The binder, a nanobody, covered a helix and its flanking loops on a DUF4314 domain-containing protein from Eubacteriales. This surface mixed small and hydrophobic side chains with charged ones. All structures and outcomes were computed, and none was measured experimentally.

Target sequence: MGFPKRKIVEKIRKDYPVGCEVVLDRMEDVQAPPVGTHGTVKSVDDTGSIKVAWRTGGSLRVVYGEDACHRIDTDAIVKEFLDGYGKTQAGGSCPRCGSPMPHLEHHAVSRRAHLIVCDLCGTEEALEDAGMSEKKPLFTWEAWKERGK

Starting nanobody: QVQLQESGGGLVQPGGSLRLSCAASGFTVRGFAVGWFRQAPGKEREFVAASYSRGGIRNYADSVKGRFTISTDNAKNTVYLQMNSLNSGDTAVYYCAAVDIDAVLKNPDGVEFYWGQGTQVTVSS

Modelled complex:
Amino acid sequence: MGFPKRKIVEKIRKDYPVGCEVVLDRMEDVQAPPVGTHGTVKSVDDTGSIKVAWRTGGSLRVVYGEDACHRIDTDAIVKEFLDGYGKTQAGGSCPRCGSPMPHLEHHAVSRRAHLIVCDLCGTEEALEDAGMSEKKPLFTWEAWKERGK
Amino acid sequence: QVQLQESGGGLVQPGGSLRLSCAASGFTVRGFAVGWFRQAPGKEREFVAASYSRGGIRNYADSVKGRFTISTDNAKNTVYLQMNSLNSGDTAVYYCAAVDIDAVLKNPDGVEFYWGQGTQVTVSS
């Protein structure tokens, strides 16, 4: 299989942004996770191959033209994670932006999930709802990006 | 009475610059989110930029980042949109809009937008 042209690689990068969720459809490798395994996209390289952190462990790439995956509803998965995060939330850092939040009672209830965000993030969510900001995708939240570390 | 008055629109060549002004009366712009929307013929109105001075927030649509700058002069109760490197895709009627963010935070269903009358920006050679 030859490498795809730059235009195709750019489309793959747009279609599979870092942090989105995928399901493995095909990978013929003795070390491959089972078909149907979920994973999080970590990067897309210059050959159009997608590096994925698979739920089963490992980070085998989905190779352009040989392997296959498809995106799944990232927002639903991330919201479920964030709601769980909120059940045991303590002071520390804002789950949306990572800024310090030493005291939960001094900050905002999120409009996106059942948890606390810093005052700036609460204001930004309000601006998004008012149409005065583009919405921040849930998969870009710091708590999601840092999960399992 | 809340009023927003836009000015500064006009005809400009591609690559040129314009500065729009939104003079506000009946409220203090520092306490409101104030921003710009635009609507080209046959298209839906779209967000351009917004400022919330109390929170130090300035937001831009991806299509204008790096080219447009929003700013506020609290003494004049006026919000500005500096538009640089203009192209034909920027041709539209530009509307100033304001919203009380504290009201949105307390009761999102009761949000009230205040709109100006619009100012035309045309980018043409």

Residues were numbered sequentially along each chain, without an antibody numbering scheme. Every replacement was made in the binder, and each variant was built on and compared with the reference, the best design up to that point.

## Variant 1

Following replacement of alanine 50 with methionine in CDR2, the complex showed improved predicted binding. Ala50 had touched only target Met132, whereas the longer, flexible Met50 also reached Leu127, plausibly filling out a hydrophobic patch. In the binder's CDR3, Gly110 gained a backbone hydrogen bond to target Arg111, and Val111 settled against target Asp129 and Ala130. Binder Ile57 lost contact with target Thr123. This variant became the reference.

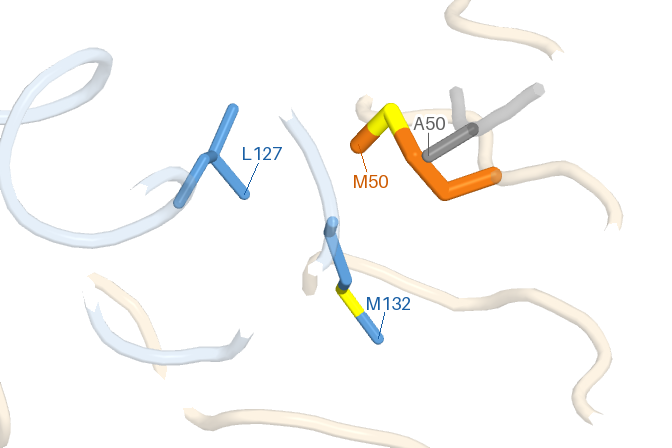
Alanine 50 to methionine beside target Leu127 and Met132, with the old side chain gray, the new one orange and target residues blue. Throughout, dashed lines are the polar contacts of just the one model drawn; some don't hold up in repeat predictions, and the text doesn't count them.

## Variant 2

Changing asparagine 59 to valine in CDR2 caused a large decline in predicted affinity. Asn59 had hydrogen-bonded to the backbone of target Met132, which a valine side chain cannot do. No reliable pose emerged, so the importance of that bond could only be inferred. Asn59 was retained.

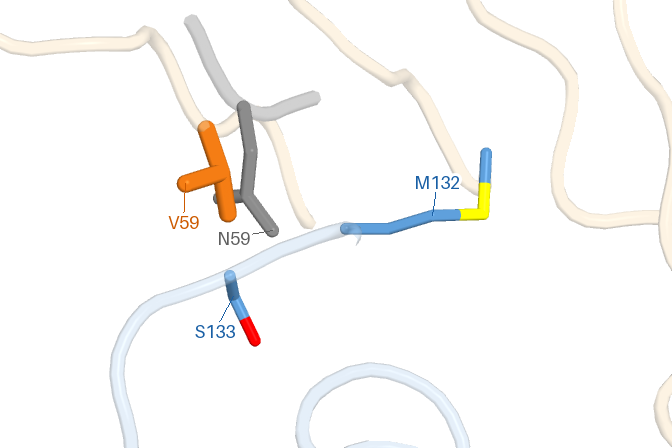
Asparagine 59 to valine, with target Met132 and Ser133.

## Variant 3

The modeled complex suggested that valine 99 to leucine, in CDR3, tightened binding. Val99 had rested against target Met132, while Leu99 only grazed Ala126, Leu127 and Ala130, and binder Phe113 now met Met132. The benefit may have come from a better fit among neighboring hydrophobic side chains. Leu99 was carried forward.

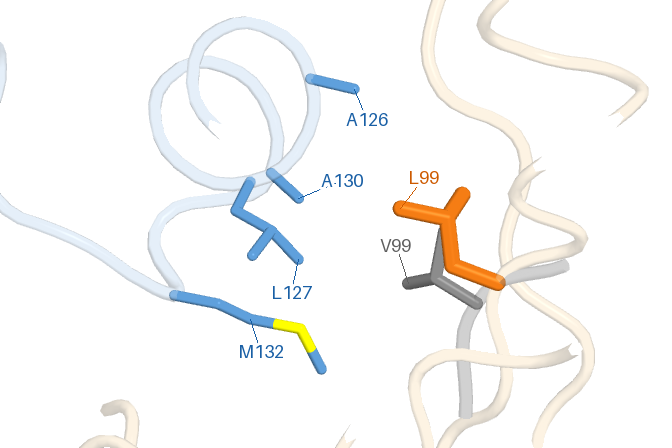
Valine 99 to leucine, with target Ala126, Leu127, Ala130 and Met132.

## Variant 4

For the binder carrying glycine 110 to alanine in CDR3, predicted association was disfavored relative to the reference. Both residues made the same backbone hydrogen bond to target Arg111, so the contacts did not explain the decline. Gly110 was kept.

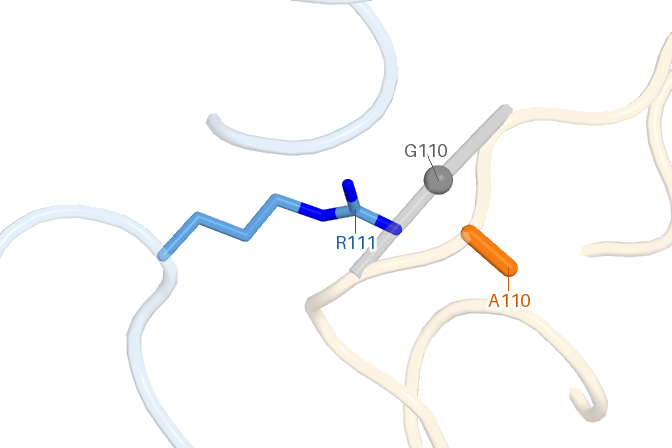
Glycine 110 to alanine, with target Arg111.

## Variant 5

With leucine 105 to phenylalanine in CDR3, the modeled complex seemed more loosely bound. Leu105 had lain against target Gly122, and the ring extended this contact to Thr123. Binder Phe47 gained target Gly131, but binder Pro108 lost target Val109. Glycine leaves the helix backbone exposed, and a rigid ring may have fitted there less well than leucine. The replacement was dropped.

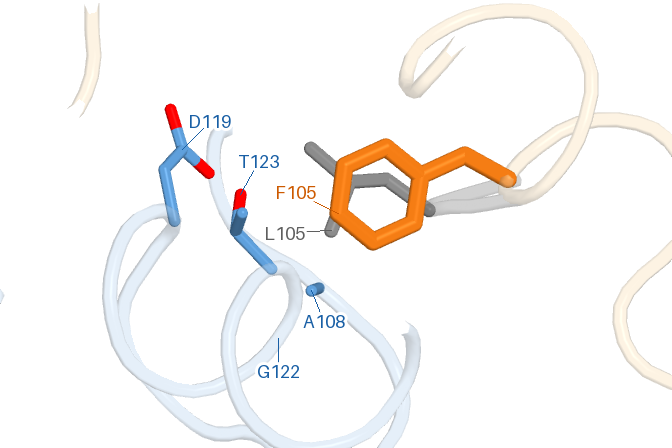
Leucine 105 to phenylalanine, with target Ala108, Asp119, Gly122 and Thr123.

## Variant 6

The variant with valine 104 to tryptophan in CDR3 lost predicted binding strength. Trp104 kept valine's backbone hydrogen bond to target Arg111 and its contact with Ala126, while adding a hydrogen bond to the Ala126 backbone and contacts with Asp129 and Ala130.

Binder Asn59 also gained a hydrogen bond to target Ser133. However, binder Ile101 shifted from target Thr123 to Leu127, binder Leu105 shifted from Gly122 to Ala126, and binder Pro108 left Val109. The bulky indole appeared to have made its contacts by displacing the loop, and it was not kept.

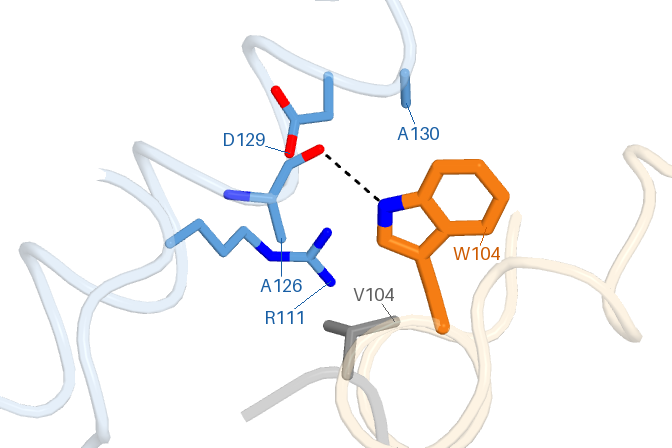
Valine 104 to tryptophan, with target Arg111, Ala126, Asp129 and Ala130.

## Variant 7

Following isoleucine 101 to valine in CDR3, predicted binding was severely impaired. Valine, shorter by a carbon, still touched target Thr123, and binder Asn59 gained a hydrogen bond to target Ser133. Nothing in these contacts accounted for so large a loss. The reference was unchanged.

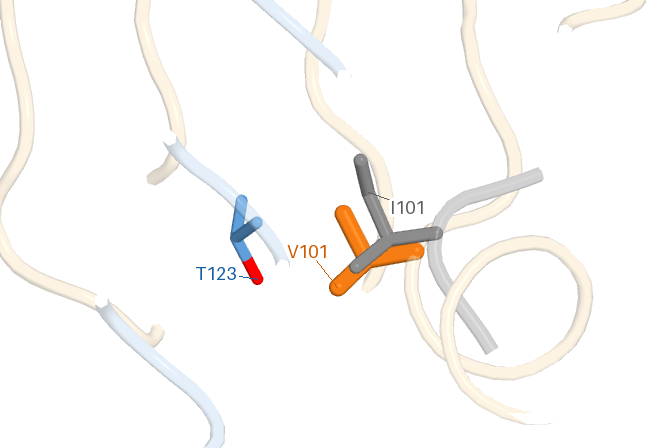
Isoleucine 101 to valine, with target Thr123.

## Variant 8

Combining isoleucine 101 to valine, glycine 110 to asparagine and valine 111 to asparagine lowered predicted affinity. Binder Val101 still met target Thr123, and binder Asn110 preserved the backbone bond to target Arg111. Binder Asn111 added a hydrogen bond to that arginine and stayed on Asp129, but gave up Ala130. Binder Pro108 also lost target Val109. The decline could not be assigned to any one replacement, and none was kept.

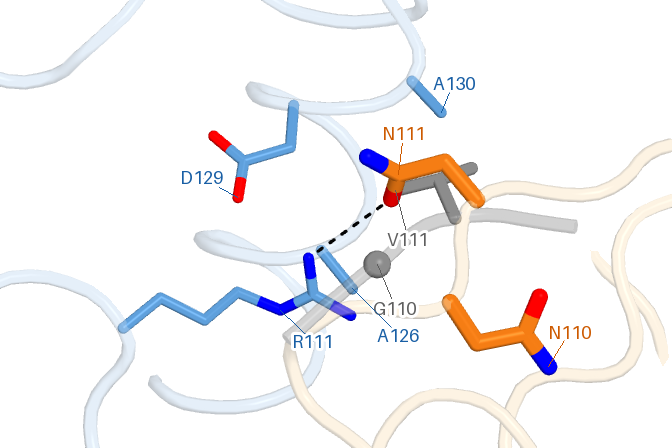
Valine 111 to asparagine and glycine 110 to asparagine, with target Arg111, Ala126, Asp129 and Ala130.

## Variant 9

Modeling suggested that isoleucine 101 to valine, valine 111 to asparagine and phenylalanine 113 to alanine, all in CDR3, together loosened binding. Val101 remained on target Thr123, and binder Phe37 gained target Gly131. Neither Asn111 nor Ala113 held a stable contact, whereas their predecessors had covered target Asp129, Ala130 and Met132 between them. Lost nonpolar packing may have contributed, although Val101 alone had already been unfavorable. The set was discarded.

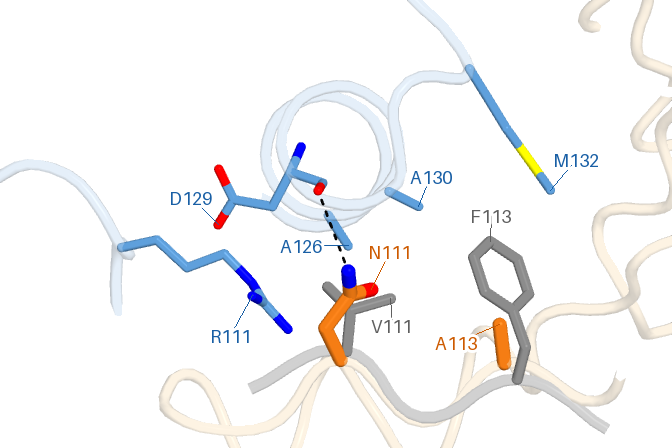
Valine 111 to asparagine and phenylalanine 113 to alanine, with target Arg111, Ala126, Asp129, Ala130 and Met132.

## Variant 10

For the binder carrying isoleucine 101 to phenylalanine, asparagine 107 to isoleucine and phenylalanine 113 to tryptophan, predicted association was strongly disfavored. In the reference, Ile101 had met target Thr123, Asn107 had brushed Arg111, and Phe113 had covered Ala130 and Met132. The variant could not be placed on the target with confidence. Larger rings might have crowded CDR3, but the individual effects were unresolved, and the reference stood.

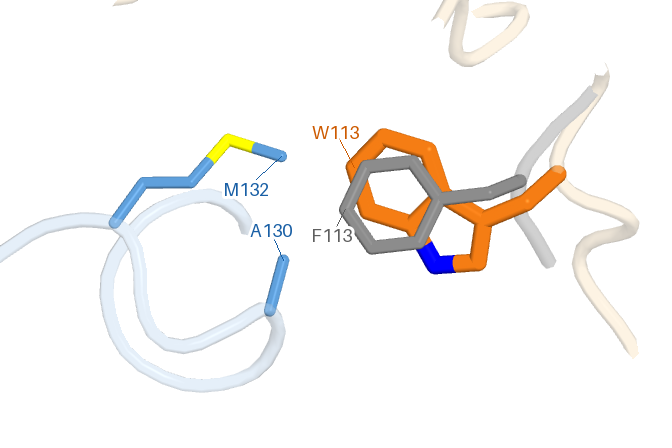
Phenylalanine 113 to tryptophan, with target Ala130 and Met132.

## Variant 11

With valine 104 to leucine, the modeled complex seemed about as tightly bound as the reference. Leucine preserved the backbone hydrogen bond to target Arg111 and the contact with Ala126. The site apparently accepted a modest aliphatic enlargement without benefiting from it, and Val104 stayed.

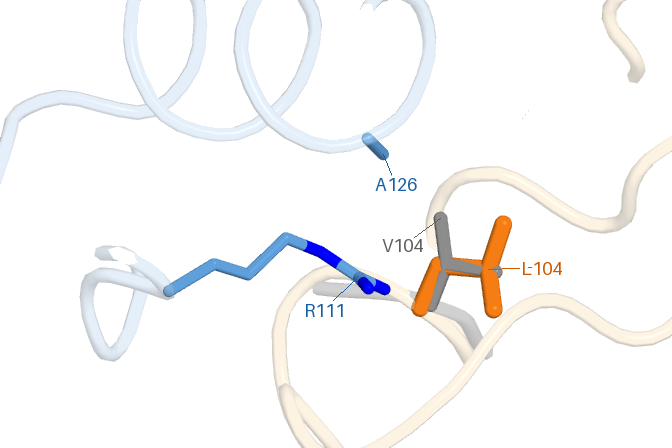
Valine 104 to leucine, with target Arg111 and Ala126.

## Variant 12

The variant combining valine 104 to alanine, valine 111 to threonine and phenylalanine 113 to leucine gained predicted binding strength. Ala104 lost target Ala126 but kept its backbone bond to target Arg111. Binder Thr111, shaped like valine but bearing a hydroxyl, stayed on Asp129 and Ala130 and added a hydrogen bond to the arginine. Leu113 retained target Ala130 and released Met132.

Binder Leu99 now packed against target Ala126, and binder Phe37 against Gly131. Smaller side chains may have let the binder sit closer to the helix, although no replacement could be credited individually. All three entered the new reference.

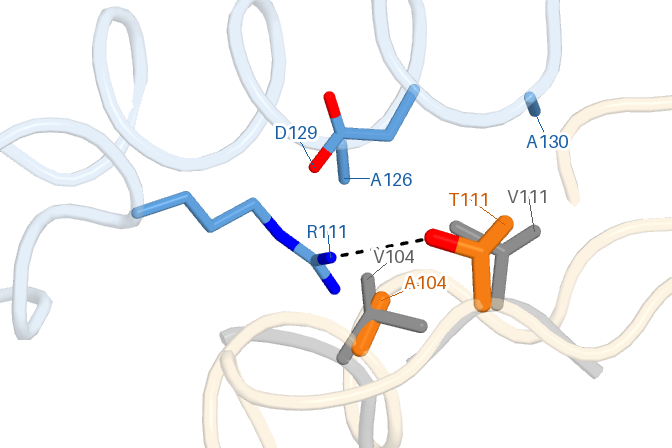
Valine 111 to threonine and valine 104 to alanine, with target Arg111, Ala126, Asp129 and Ala130.

## Variant 13

Following glycine 110 to leucine, predicted binding was essentially unchanged. The bond to target Arg111 persisted, as it used only the binder's backbone, and the new side chain added no contact. This tolerance argued against a strict need for glycine, despite the decline with alanine in an earlier reference. Leucine was not adopted.

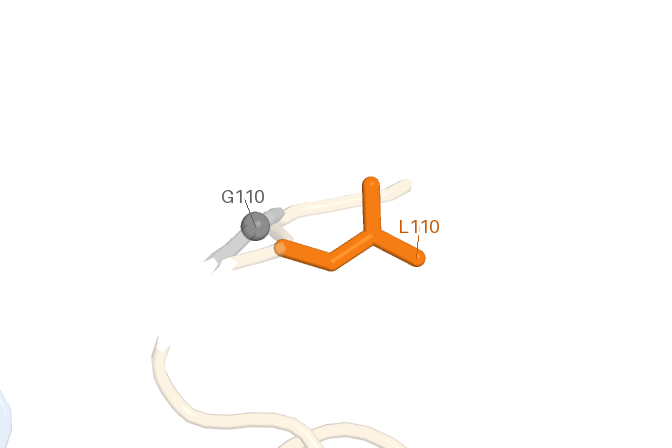
Glycine 110 to leucine, with no target residue near enough to be drawn.

## Variant 14

Isoleucine 101 to valine, applied to the current reference, produced no clear change in predicted affinity. Either residue touched target Thr123. The same replacement had been very costly in variant 7, so its effect may have depended on the surrounding loop, though the contacts did not show how. Ile101 remained.

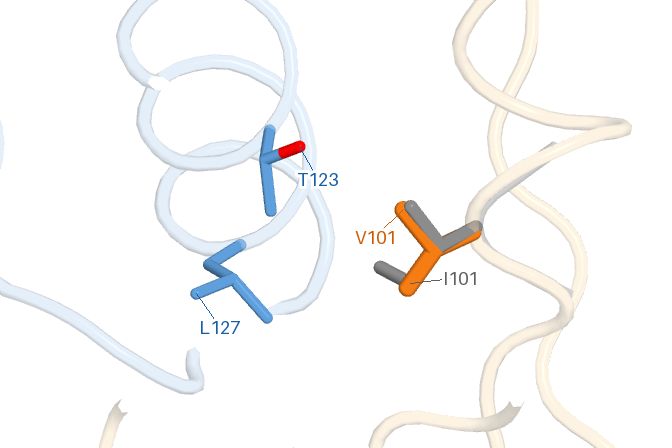
Isoleucine 101 to valine, with target Thr123 and Leu127.

## Variant 15

The model suggested that tyrosine 52 to aspartate, in CDR2, made little difference to binding. The tyrosine had leaned on target Thr123, which the short, charged aspartate scarcely reached. That aromatic contact therefore seemed to contribute little. The reference kept Tyr52.

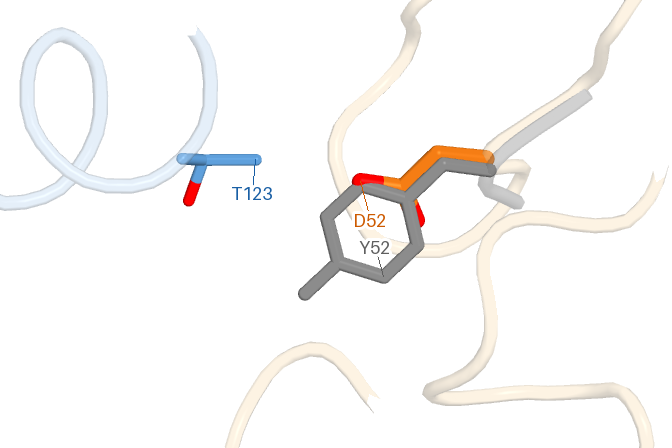
Tyrosine 52 to aspartate, with target Thr123.

## Variant 16

For the binder carrying threonine 111 to valine, predicted association was on par with the reference. This reversion removed the hydrogen bond to target Arg111 while preserving contact with Asp129 and Ala130. The hydroxyl thus appeared dispensable, pointing to Ala104, Leu113 or both as the likelier source of the gain in variant 12. Threonine was retained.

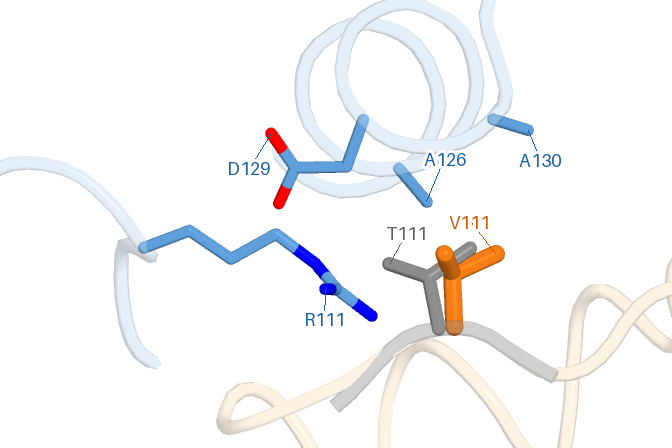
Threonine 111 to valine, with target Arg111, Ala126, Asp129 and Ala130.

## Variant 17

With threonine 111 to glycine, the modeled complex seemed roughly as tightly bound as before. Glycine lost threonine's contacts with target Arg111, Asp129 and Ala130, while binder Leu113 gained target Met132. Either that contact compensated or the threonine side chain had mattered little. The reference did not change.

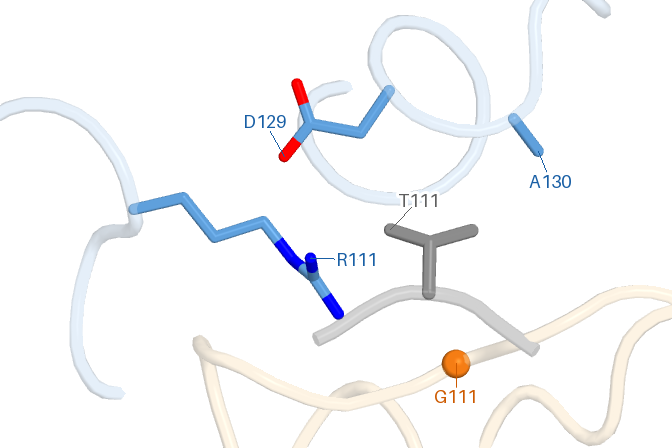
Threonine 111 to glycine, with target Arg111, Asp129 and Ala130.

## Variant 18

The variant combining tyrosine 52 to asparagine, isoleucine 101 to valine and glycine 110 to arginine approximately kept the predicted binding strength of the reference. Asn52 only skimmed target Thr123, Val101 stayed against it, and Arg110 maintained the backbone bond to target Arg111. This agreed with the tolerance seen at each position in variants 13 to 15. None was carried forward.

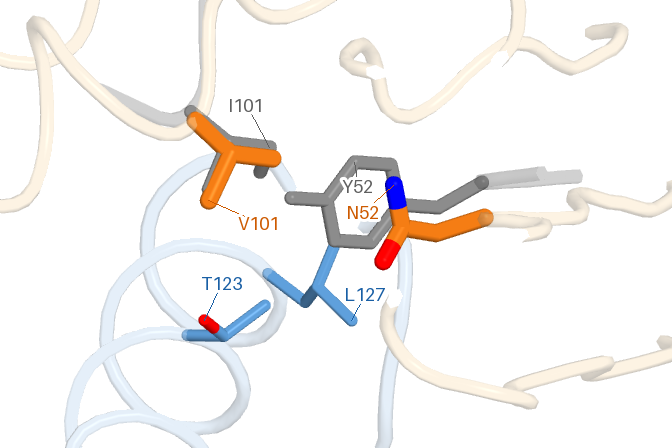
Isoleucine 101 to valine and tyrosine 52 to asparagine, with target Thr123 and Leu127.

## Final design and interface preferences

The best design overall was variant 12, which differed from the start by Met50, Leu99, Ala104, Thr111 and Leu113. It was predicted to bind far better than the starting nanobody, with a confidently modeled interface.

Final nanobody: QVQLQESGGGLVQPGGSLRLSCAASGFTVRGFAVGWFRQAPGKEREFVAMSYSRGGIRNYADSVKGRFTISTDNAKNTVYLQMNSLNSGDTAVYYCAALDIDAALKNPDGTELYWGQGTQVTVSS

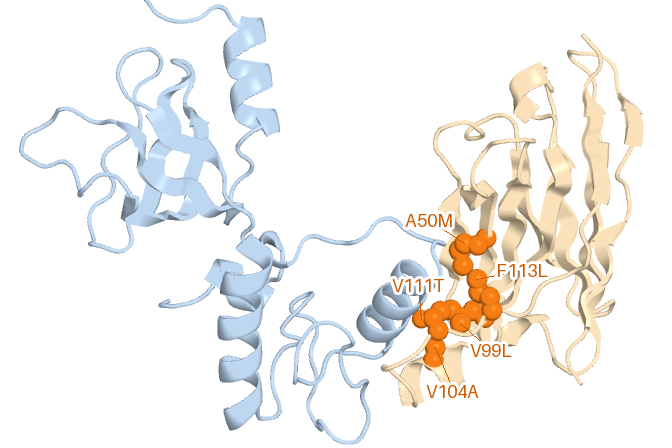
The final complex, with the target pale blue, the binder pale orange and side chains that differ from the start shown as orange spheres.

The predictions favored hydrophobic cover over target Leu127 and Met132, supplied by the binder's Met50, Ile57 and framework residues Phe37 and Phe47. They also favored asparagine at binder position 59, which bonded to the target's Met132 backbone. Along the helix they preferred aliphatic binder side chains: Leu99 on Ala126, Ile101 on Thr123, Leu105 on Gly122 and Leu113 on Ala130, with alanine at position 104 in the best combination.

Target Arg111 was held mainly through the backbone of binder residues 104, 108 and 110. In the final design, binder positions 52, 110 and 111 tolerated varied side chains. The predictions argued against valine at binder position 59 and against bulky aromatic residues at 104 and 105, even where those rings added contacts. Valine at 101 and alanine at 110 also warranted caution, as each lowered predicted binding in an earlier reference.